Q: An arginine, long and positively charged, stands on a helix at the site a nanobody is meant to cover. The target is a thiamine-binding protein from Bacillota, possibly a single domain of it.

Target sequence: MMCGKNPEEHWLSCQLTFCPLGSETFLDEIEEALEIIRQSGLEYEIGSMSTIVKGPGSEVLALLERIAVTMDERGCRFSMPATLSNLCGLQ

Starting nanobody: EVQLVESGGGVVQPGGSLRLSCVASRIAVSKNTMAWYRQTPGNQRDWLATISRSGYLSYADSVKGRFTVSRDNAKNTVYLQMNSLRPEDTALYYCRDWTDNYWGQGTLVTVSS

Predicted structure:
């Protein structure tokens, strides 16, 4: 299975789950992470257990960094398992 | 150090059009993901549109089909073309360097008859 037809972009697919830890406002932090994803300009699908993001690899990685830095700056302890693949499962 | 300067706001009648500009310094708009937001009093800033560093475009549902984001790399400028304006589009409009998290000061758009 091959991702896209644009090899210059080096597409990645990322499955991630943002898990705030020990927060009484955890739903707010989850919603903020989802808004960051929505605002990134990348293709995404929000599922019940995880979010899938696809796009040029550097932009996918920048999104993960943006989420992490944003939550660190607001003092949110978190875990964010993420799986990266260069195979396209969702086109 | 990074500065984003929005301009092009003003008063326009419903159904009218405006084009906002965001001139950047000390970053290249071609290498960063850039976005537009707006804010009404008492509310959080609402995301409107993004142009990714690779040129992909994304829009909030409330403006899709009416607003278009673009950039001119030679002028280091990001644009927001706003068509079919409505009174609820009245707001302070902000440009954001999403990649490095810098904000402009905003330009006011008023839509009223």
């Amino acid at each position: 299975m091959m991702c896209g037809k644009n090899p210059e972009e080096h597409w990645l697919s990322c499955q991630l789950t943002f898990c705030p830890l020990g927060s009484e406002t955890f739903l707010d932090e989850i919603e903020e992470a989802l808004e960051i994803i929505r605002q990134s300009g990348l293709e995404y699908e929000i599922g019940s257990m995880s979010t899938i993001v696809k796009g040029p690899g550097s932009e996918v990685l920048a999104l993960l960094e943006r989420i992490a830095v944003t939550m660190d700056e607001r003092g949110c302890r978190f875990s964010m398992p993420a799986t990266l693949s260069n195979l396209c499962g969702l086109q | 150090e990074v500065q984003l300067v929005e301009s092009g706001g003003g008063v326009v009648q419903p159904g009218g059009s405006l084009r906002l500009s965001c001139v950047a310094s000390r970053i290249a708009v071609s290498k960063n993901t850039m976005a537009w937001y707006r804010q009404t009093p008492g509310n959080q800033r609402d995301w409107l549109a993004t142009i990714s560093r690779s040129g992909y475009l994304s829009y909030a549902d409330s403006v899709k089909g009416r607003f278009t984001v673009s950039r001119d790399n030679a002028k280091n400028t990001v644009y927001l073309q706003m068509n079919s304006l409505r009174p609820e589009d009245t707001a302070l409009y902000y440009c954001r360097d999403w990649t490095d998290n810098y904000w402009g000061q905003g330009t006011l758009v008023t839509v009223s008859s």

How does the nanobody sit?

A: Its CDR3 loop lies against that arginine, the target's Arg66. CDR2 reaches the target's Glu59 and Trp11, while framework residues meet the target's Gln39. Numbering is sequential along each chain, with no antibody scheme. Every structure and binding outcome here is computed, and none is measured.

Q: The first candidate changes the binder's tyrosine 56 to methionine and threonine 99 to tyrosine. Tyr56 hydrogen-bonds to the target's Glu9 and rests on Trp11 and Pro56; Thr99's backbone bonds to the target's Arg66. Are these substitutions predicted to engage the target more strongly?

A: Yes, more strongly, and the candidate becomes the parent sequence, the best so far on which others are built. Met56 lies against the target's Trp11, Leu42 and Glu43. Tyr99 covers the target's Ala62 and Arg66 and bonds to Leu63's backbone. Better surface coverage may explain the gain, though neither substitution can claim it alone.

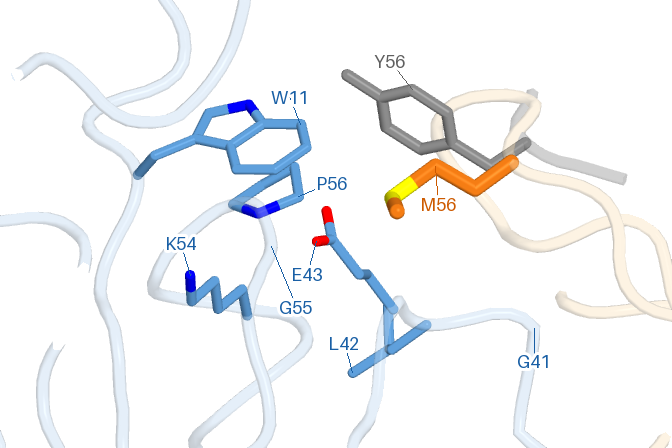
Tyrosine 56 to methionine near the target's Trp11, Leu42 and Glu43, with the old side chain gray, the new orange and target residues blue. The close-ups each come from a single predicted structure, whose polar contacts are dashed; the text follows the consensus of the predictions, so the two can differ.

Q: Next come arginine 53 to lysine and asparagine 101 to aspartate. Arg53 touches the target's Glu59, bonding through its own backbone; Asn101 has no steady contact in this parent. Does the pair make the modelled binder less effective?

A: No, more effective, and both are carried forward. Lys53 keeps the same contacts, while Asp101 forms a salt bridge with the target's Arg66. That charge pairing is the likelier cause, although the two are not separated.

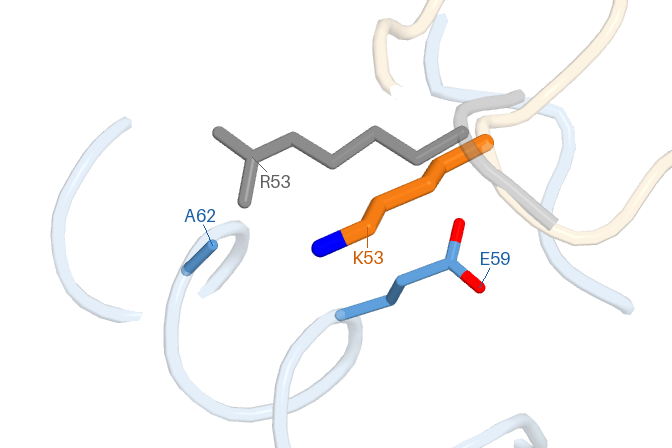
Arginine 53 to lysine beside the target's Glu59 and Ala62.

Q: Take serine 58 to tyrosine with aspartate 101 to leucine. Ser58 bonds to the target's backbone at Arg38 and Gly41, and Asp101 pairs with its Arg66. Is this variant expected to keep, gain or lose binding?

A: It is likely to lose a great deal, and no reliable pose emerges. Leucine cannot form the salt bridge, and tyrosine may crowd the target's backbone; either could be responsible.

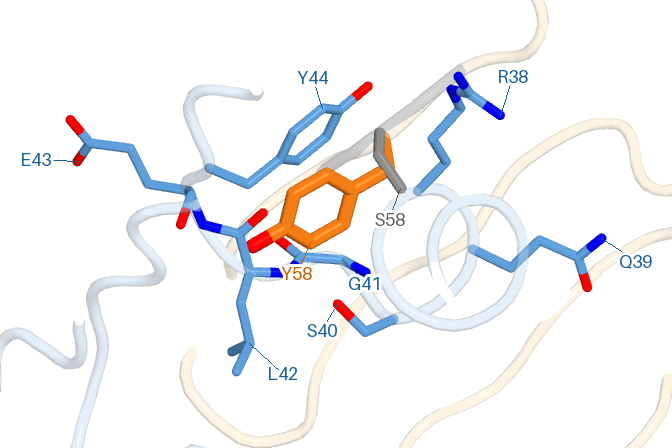
Serine 58 to tyrosine, laid onto the earlier pose, near the target's Arg38 and Gly41.

Q: The binder's Tyr99 contacts the target's Ala62, Leu63 and Arg66. True or false: with tyrosine 99 to leucine, predicted binding falls below the parent's.

A: True, far below. The model cannot place the binder with confidence. Leucine is hydrophobic but has neither a flat ring nor a hydroxyl, which suggests that greasy bulk is not enough here.

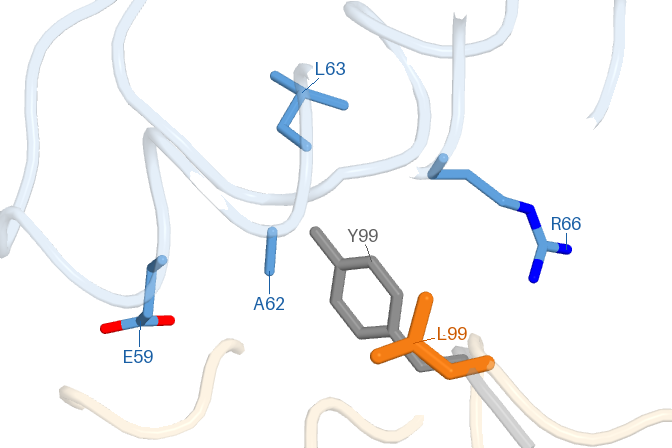
Tyrosine 99 to leucine, overlaid on the earlier pose, by the target's Ala62, Leu63 and Arg66.

Q: The binder's Ser52 sits against the target's Gly41. Does serine 52 to tyrosine improve predicted affinity?

A: No, predicted affinity drops sharply, and the pose is uncertain. Glycine lets the binder come very close, probably too close to leave room for a ring.

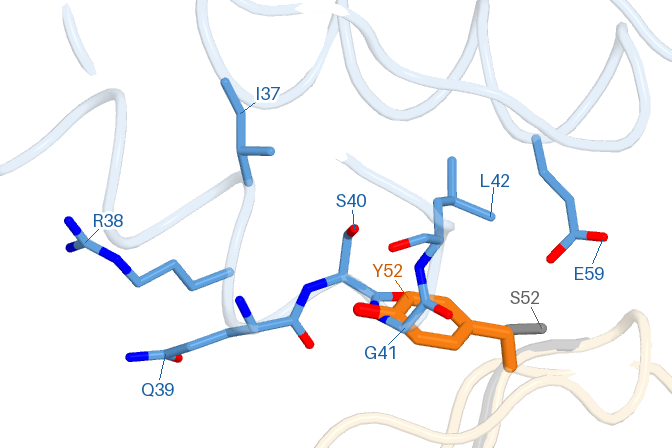
Serine 52 to tyrosine, placed on the earlier pose, near the target's Gly41 and Glu59.

Q: Thr50 lies along the target's Gln39, Ser40 and Gly41, bonding to Gln39's backbone, and Ser58 bonds to the backbone nearby. Will threonine 50 to aspartate with serine 58 to asparagine give stronger modelled engagement?

A: No, much weaker, with no dependable pose. Aspartate may bury a charge against backbone carbonyls, and asparagine needs more room than serine, but their effects cannot be told apart.

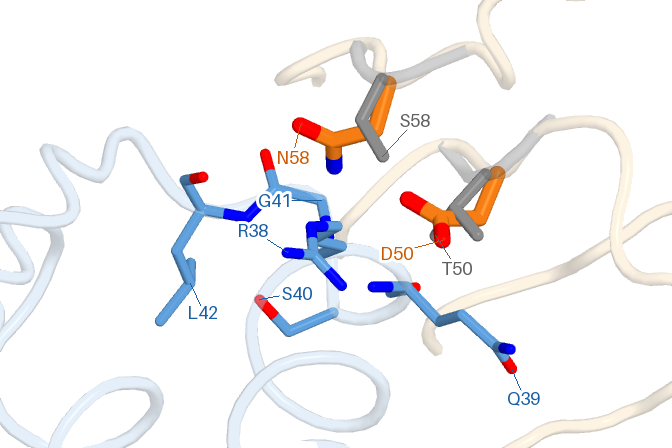
Threonine 50 to aspartate and serine 58 to asparagine, laid onto the earlier pose, along the target's Arg38 through Leu42.

Q: The binder's Met56 rests on the target's Trp11 and Leu42. Does reversing that substitution, methionine 56 to tyrosine, make it less effective in the prediction?

A: Yes, less effective. Tyrosine only grazes the target's Lys5 and Gly41. Methionine's flexible chain seems to settle onto the hydrophobic patch better than a rigid ring does.

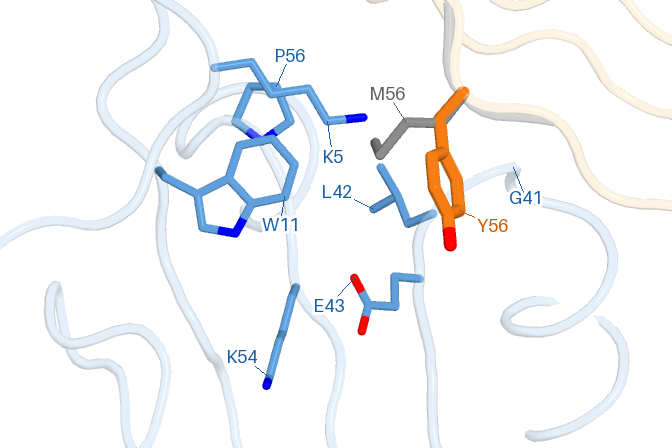
Methionine 56 to tyrosine among the target's Lys5, Trp11, Gly41 and Leu42.

Q: Consider methionine 56 to leucine with tryptophan 98 to histidine. Met56 has those same contacts; Trp98 spans the target's Ile36, Gln39, Ser40 and Arg66, bonding to the last through its own backbone. Is binding expected to hold, rise or fall?

A: It is likely to fall steeply, and the binder finds no convincing position. Histidine is smaller and more polar than tryptophan, and branched leucine is less adaptable than methionine, so both could contribute.

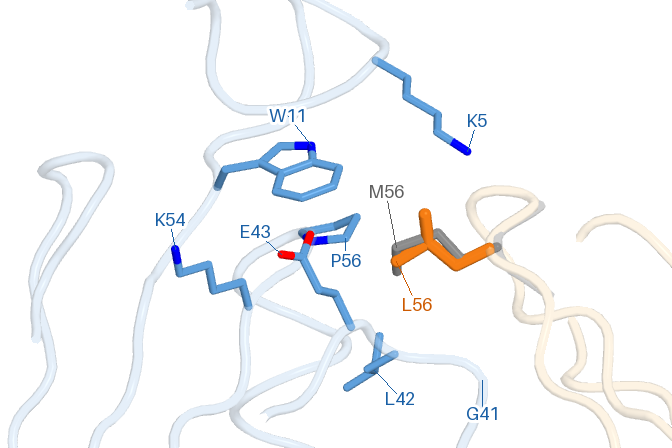
Methionine 56 to leucine near the target's Trp11 and Leu42.

Q: Met56 covers the target's Trp11 and Leu42, and Tyr99 its Ala62, Leu63 and Arg66. True or false: methionine 56 to phenylalanine with tyrosine 99 to glutamate is predicted to bind less well than the parent.

A: True, far less well. Phe56 retains only the target's Trp11, and Glu99 hardly reaches its Arg66. The binder also loses Asp101's salt bridge and Lys53's backbone bond. The added negative charge apparently cannot make up for the lost packing.

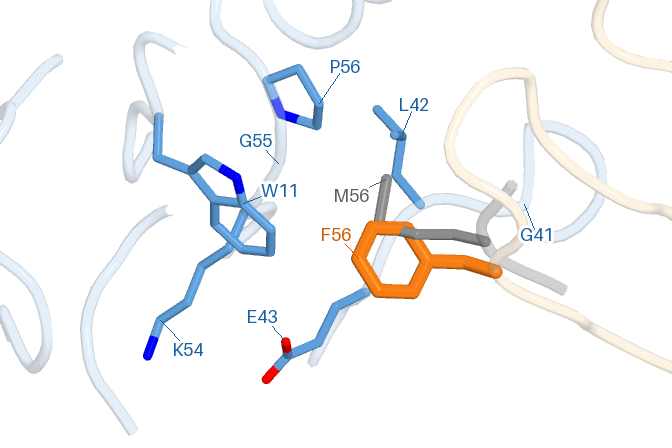
Methionine 56 to phenylalanine beside the target's Trp11 and Leu42.

Q: Trp98 stretches between the target's helices, from Ile36 to Arg66. Does tryptophan 98 to glycine raise computed affinity?

A: No, computed affinity plunges, leaving no trustworthy pose. Removing the side chain probably empties the space between the helices and may loosen the loop.

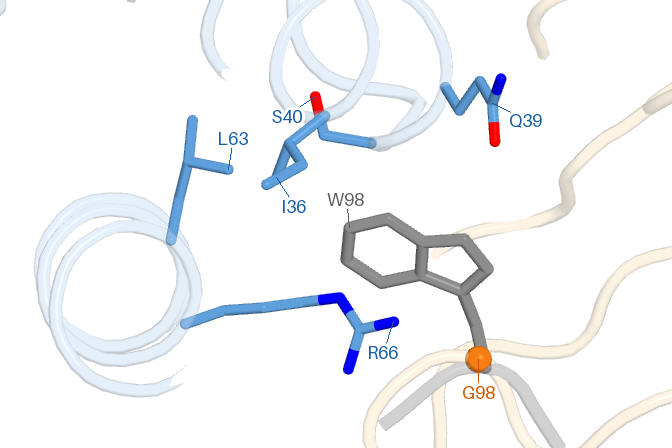
Tryptophan 98 to glycine amid the target's Ile36, Gln39, Ser40 and Arg66.

Q: Lys53 meets the target's Glu59, and Met56 its Trp11 and Leu42. Will lysine 53 to arginine with methionine 56 to tyrosine strengthen predicted engagement?

A: No, it weakens. Arg53 makes the same contacts as lysine, while Tyr56 touches the target's Trp11 and Pro56 but misses Leu42. Tyrosine also does worse on its own, so it may suffice to explain this.

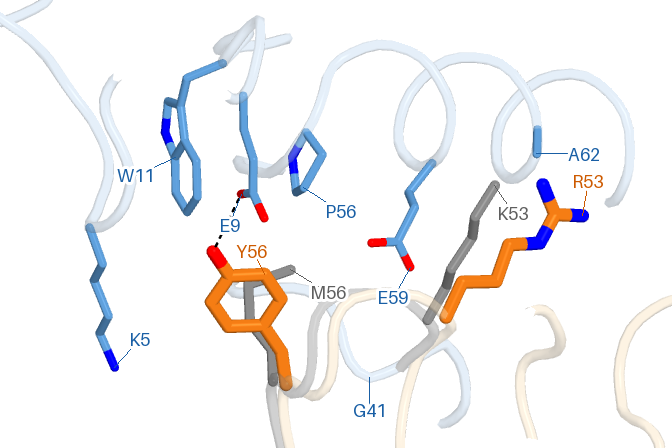
Methionine 56 to tyrosine and lysine 53 to arginine, with the target's Trp11, Pro56 and Glu59.

Q: Ser52 adjoins the target's Gly41, and Tyr99 bonds to its Leu63 and Arg66. Do serine 52 to threonine and tyrosine 99 to methionine render the modelled binder less effective?

A: Yes, much less. Thr52 keeps its contact and adds a hydrogen bond to the target's Glu59. Met99 still touches the target's Ala62 and Arg66 but loses tyrosine's hydrogen bonds, and the binder's Trp47, Lys53 and Ser54 shed contacts too. Either substitution might be unsettling the fit.

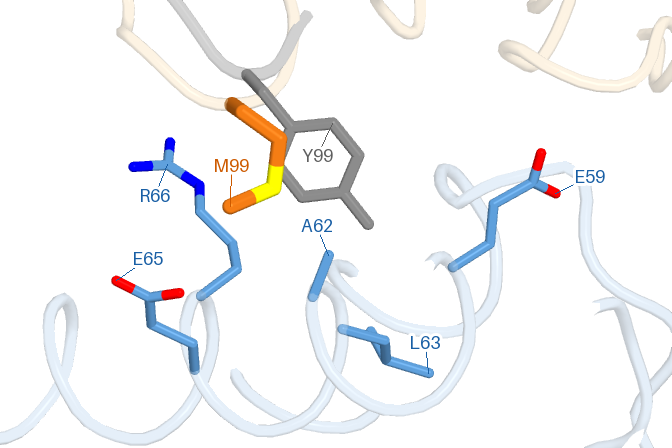
Tyrosine 99 to methionine by the target's Ala62, Leu63 and Arg66.

Q: What about tryptophan 98 to glutamine, replacing the ring that lies on the target's Ile36, Gln39, Ser40 and Arg66? Should we expect binding to be kept, gained or lost?

A: Lost, by a wide margin. Gln98 merely brushes the target's Gln39. The binder's Tyr37 loses its bond to that residue, and Tyr99 leaves the target's Ala62. The broad ring appears to help seat other contacts as well as making its own.

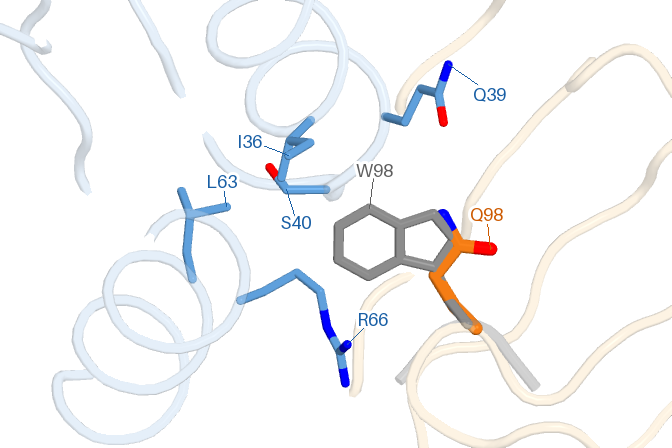
Tryptophan 98 to glutamine near the target's Ile36, Gln39 and Arg66.

Q: Thr50 bonds to the target's Gln39 backbone, and Tyr99 to its Leu63 backbone. True or false: threonine 50 to alanine with tyrosine 99 to glutamate no longer matches the parent's predicted binding.

A: True, it binds far less well in the prediction, with no settled pose. Both hydroxyls and much packing surface are removed at once, so the cost of each is unknown.

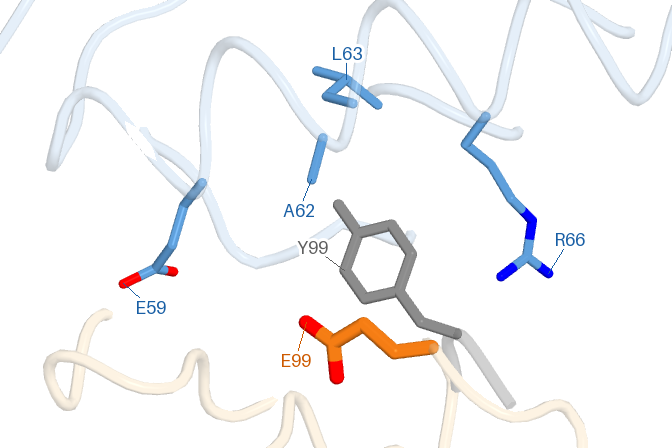
Tyrosine 99 to glutamate beside the target's Ala62, Leu63 and Arg66.

Q: Ser58 hydrogen-bonds to the target's backbone at Arg38 and Gly41. Does serine 58 to glycine improve modelled affinity?

A: Yes, modelled affinity improves, making this the parent sequence. Gly58 only skims the target's Gly41, and the binder's Ser52 stops resting on that residue. The contacts do not explain the gain; extra room or backbone freedom is a possibility.

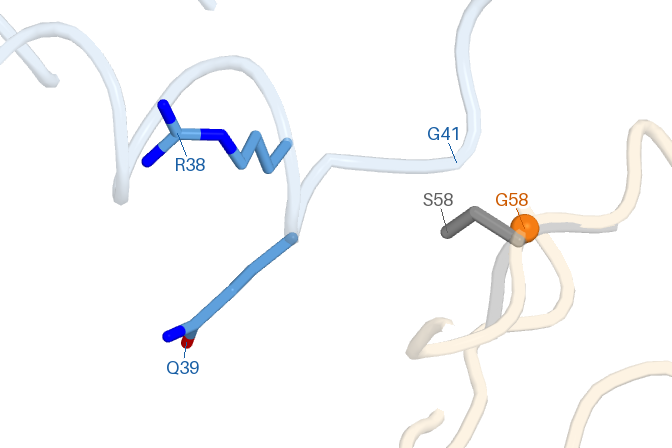
Serine 58 to glycine near the target's Arg38, Gln39 and Gly41.

Q: Thr50 still lies along the target's Gln39 through Gly41, with its hydrogen bond intact. Is threonine 50 to isoleucine predicted to engage more strongly?

A: No, far less strongly, and no credible pose is found. Isoleucine keeps the branched shape but is larger and lacks the hydroxyl, so this spot probably needs a small hydrogen-bond donor.

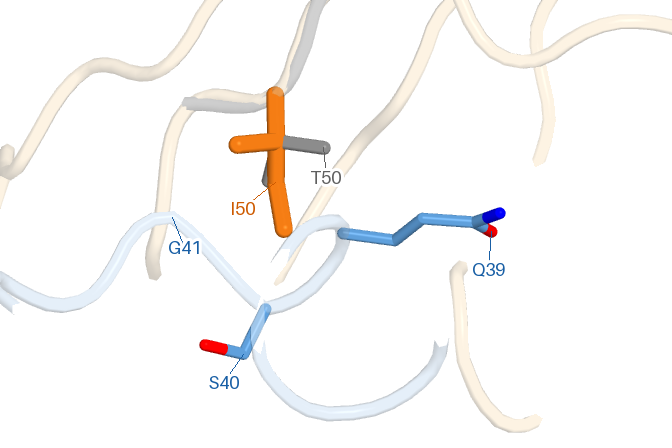
Threonine 50 to isoleucine, overlaid on the earlier pose, against the target's Gln39, Ser40 and Gly41.

Q: Thr33, in CDR1, lightly touches the target's Ser40 and Glu59, while Tyr99 holds its Ala62, Leu63 and Arg66. Do threonine 33 to serine and tyrosine 99 to phenylalanine make the binder less effective in the model?

A: Yes, far less. Ser33 just grazes the target's Glu59. Phe99 keeps its ring on the target's Ala62 and Arg66, but both hydrogen bonds disappear. The missing hydroxyl is the natural suspect, though Ser33 may contribute.

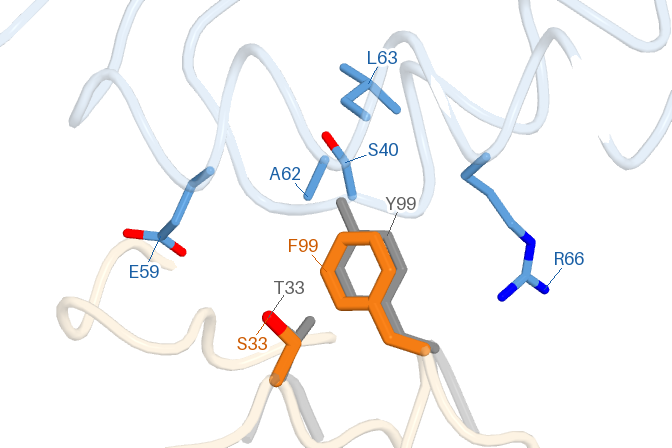
Tyrosine 99 to phenylalanine and threonine 33 to serine, with the target's Ser40, Glu59, Leu63 and Arg66.

Q: Which design is best overall?

A: The one carrying Lys53, Met56, Gly58, Tyr99 and Asp101. It is predicted to bind far better than the start, with a confidently modelled interface.

Final sequence: EVQLVESGGGVVQPGGSLRLSCVASRIAVSKNTMAWYRQTPGNQRDWLATISKSGMLGYADSVKGRFTVSRDNAKNTVYLQMNSLRPEDTALYYCRDWYDDYWGQGTLVTVSS

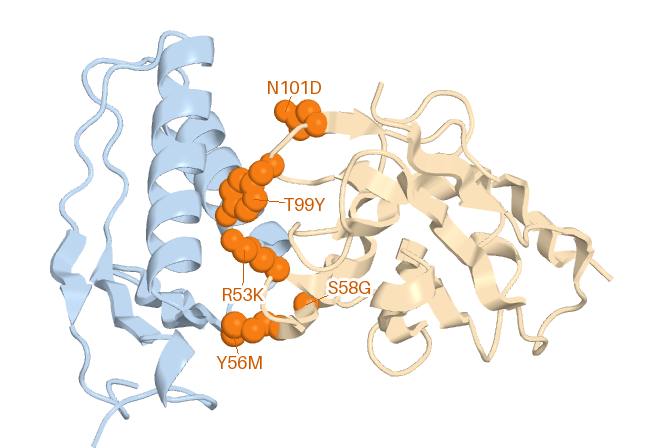
The final complex, target pale blue and binder pale orange, with side chains that differ from the start as orange spheres.

Q: What does this target want from a binder?

A: Around the target's Arg66, the predictions favor a broad tryptophan at binder position 98, a tyrosine at 99 that both packs and hydrogen-bonds, and probably an aspartate at 101 for charge pairing. Along the target's Gln39 through Gly41, they favor small residues: threonine at 50, serine at 52 and glycine at 58, with the framework's Tyr37 and Trp47 alongside. Flexible methionine at 56 suits the target's Trp11 and Leu42, while binder positions 52 through 54 offer hydrogen bonds to its Glu59.

The predictions argue against shrinking Trp98, replacing Tyr99, putting a ring at 56, or adding bulk where the binder runs close to the target's Gly41.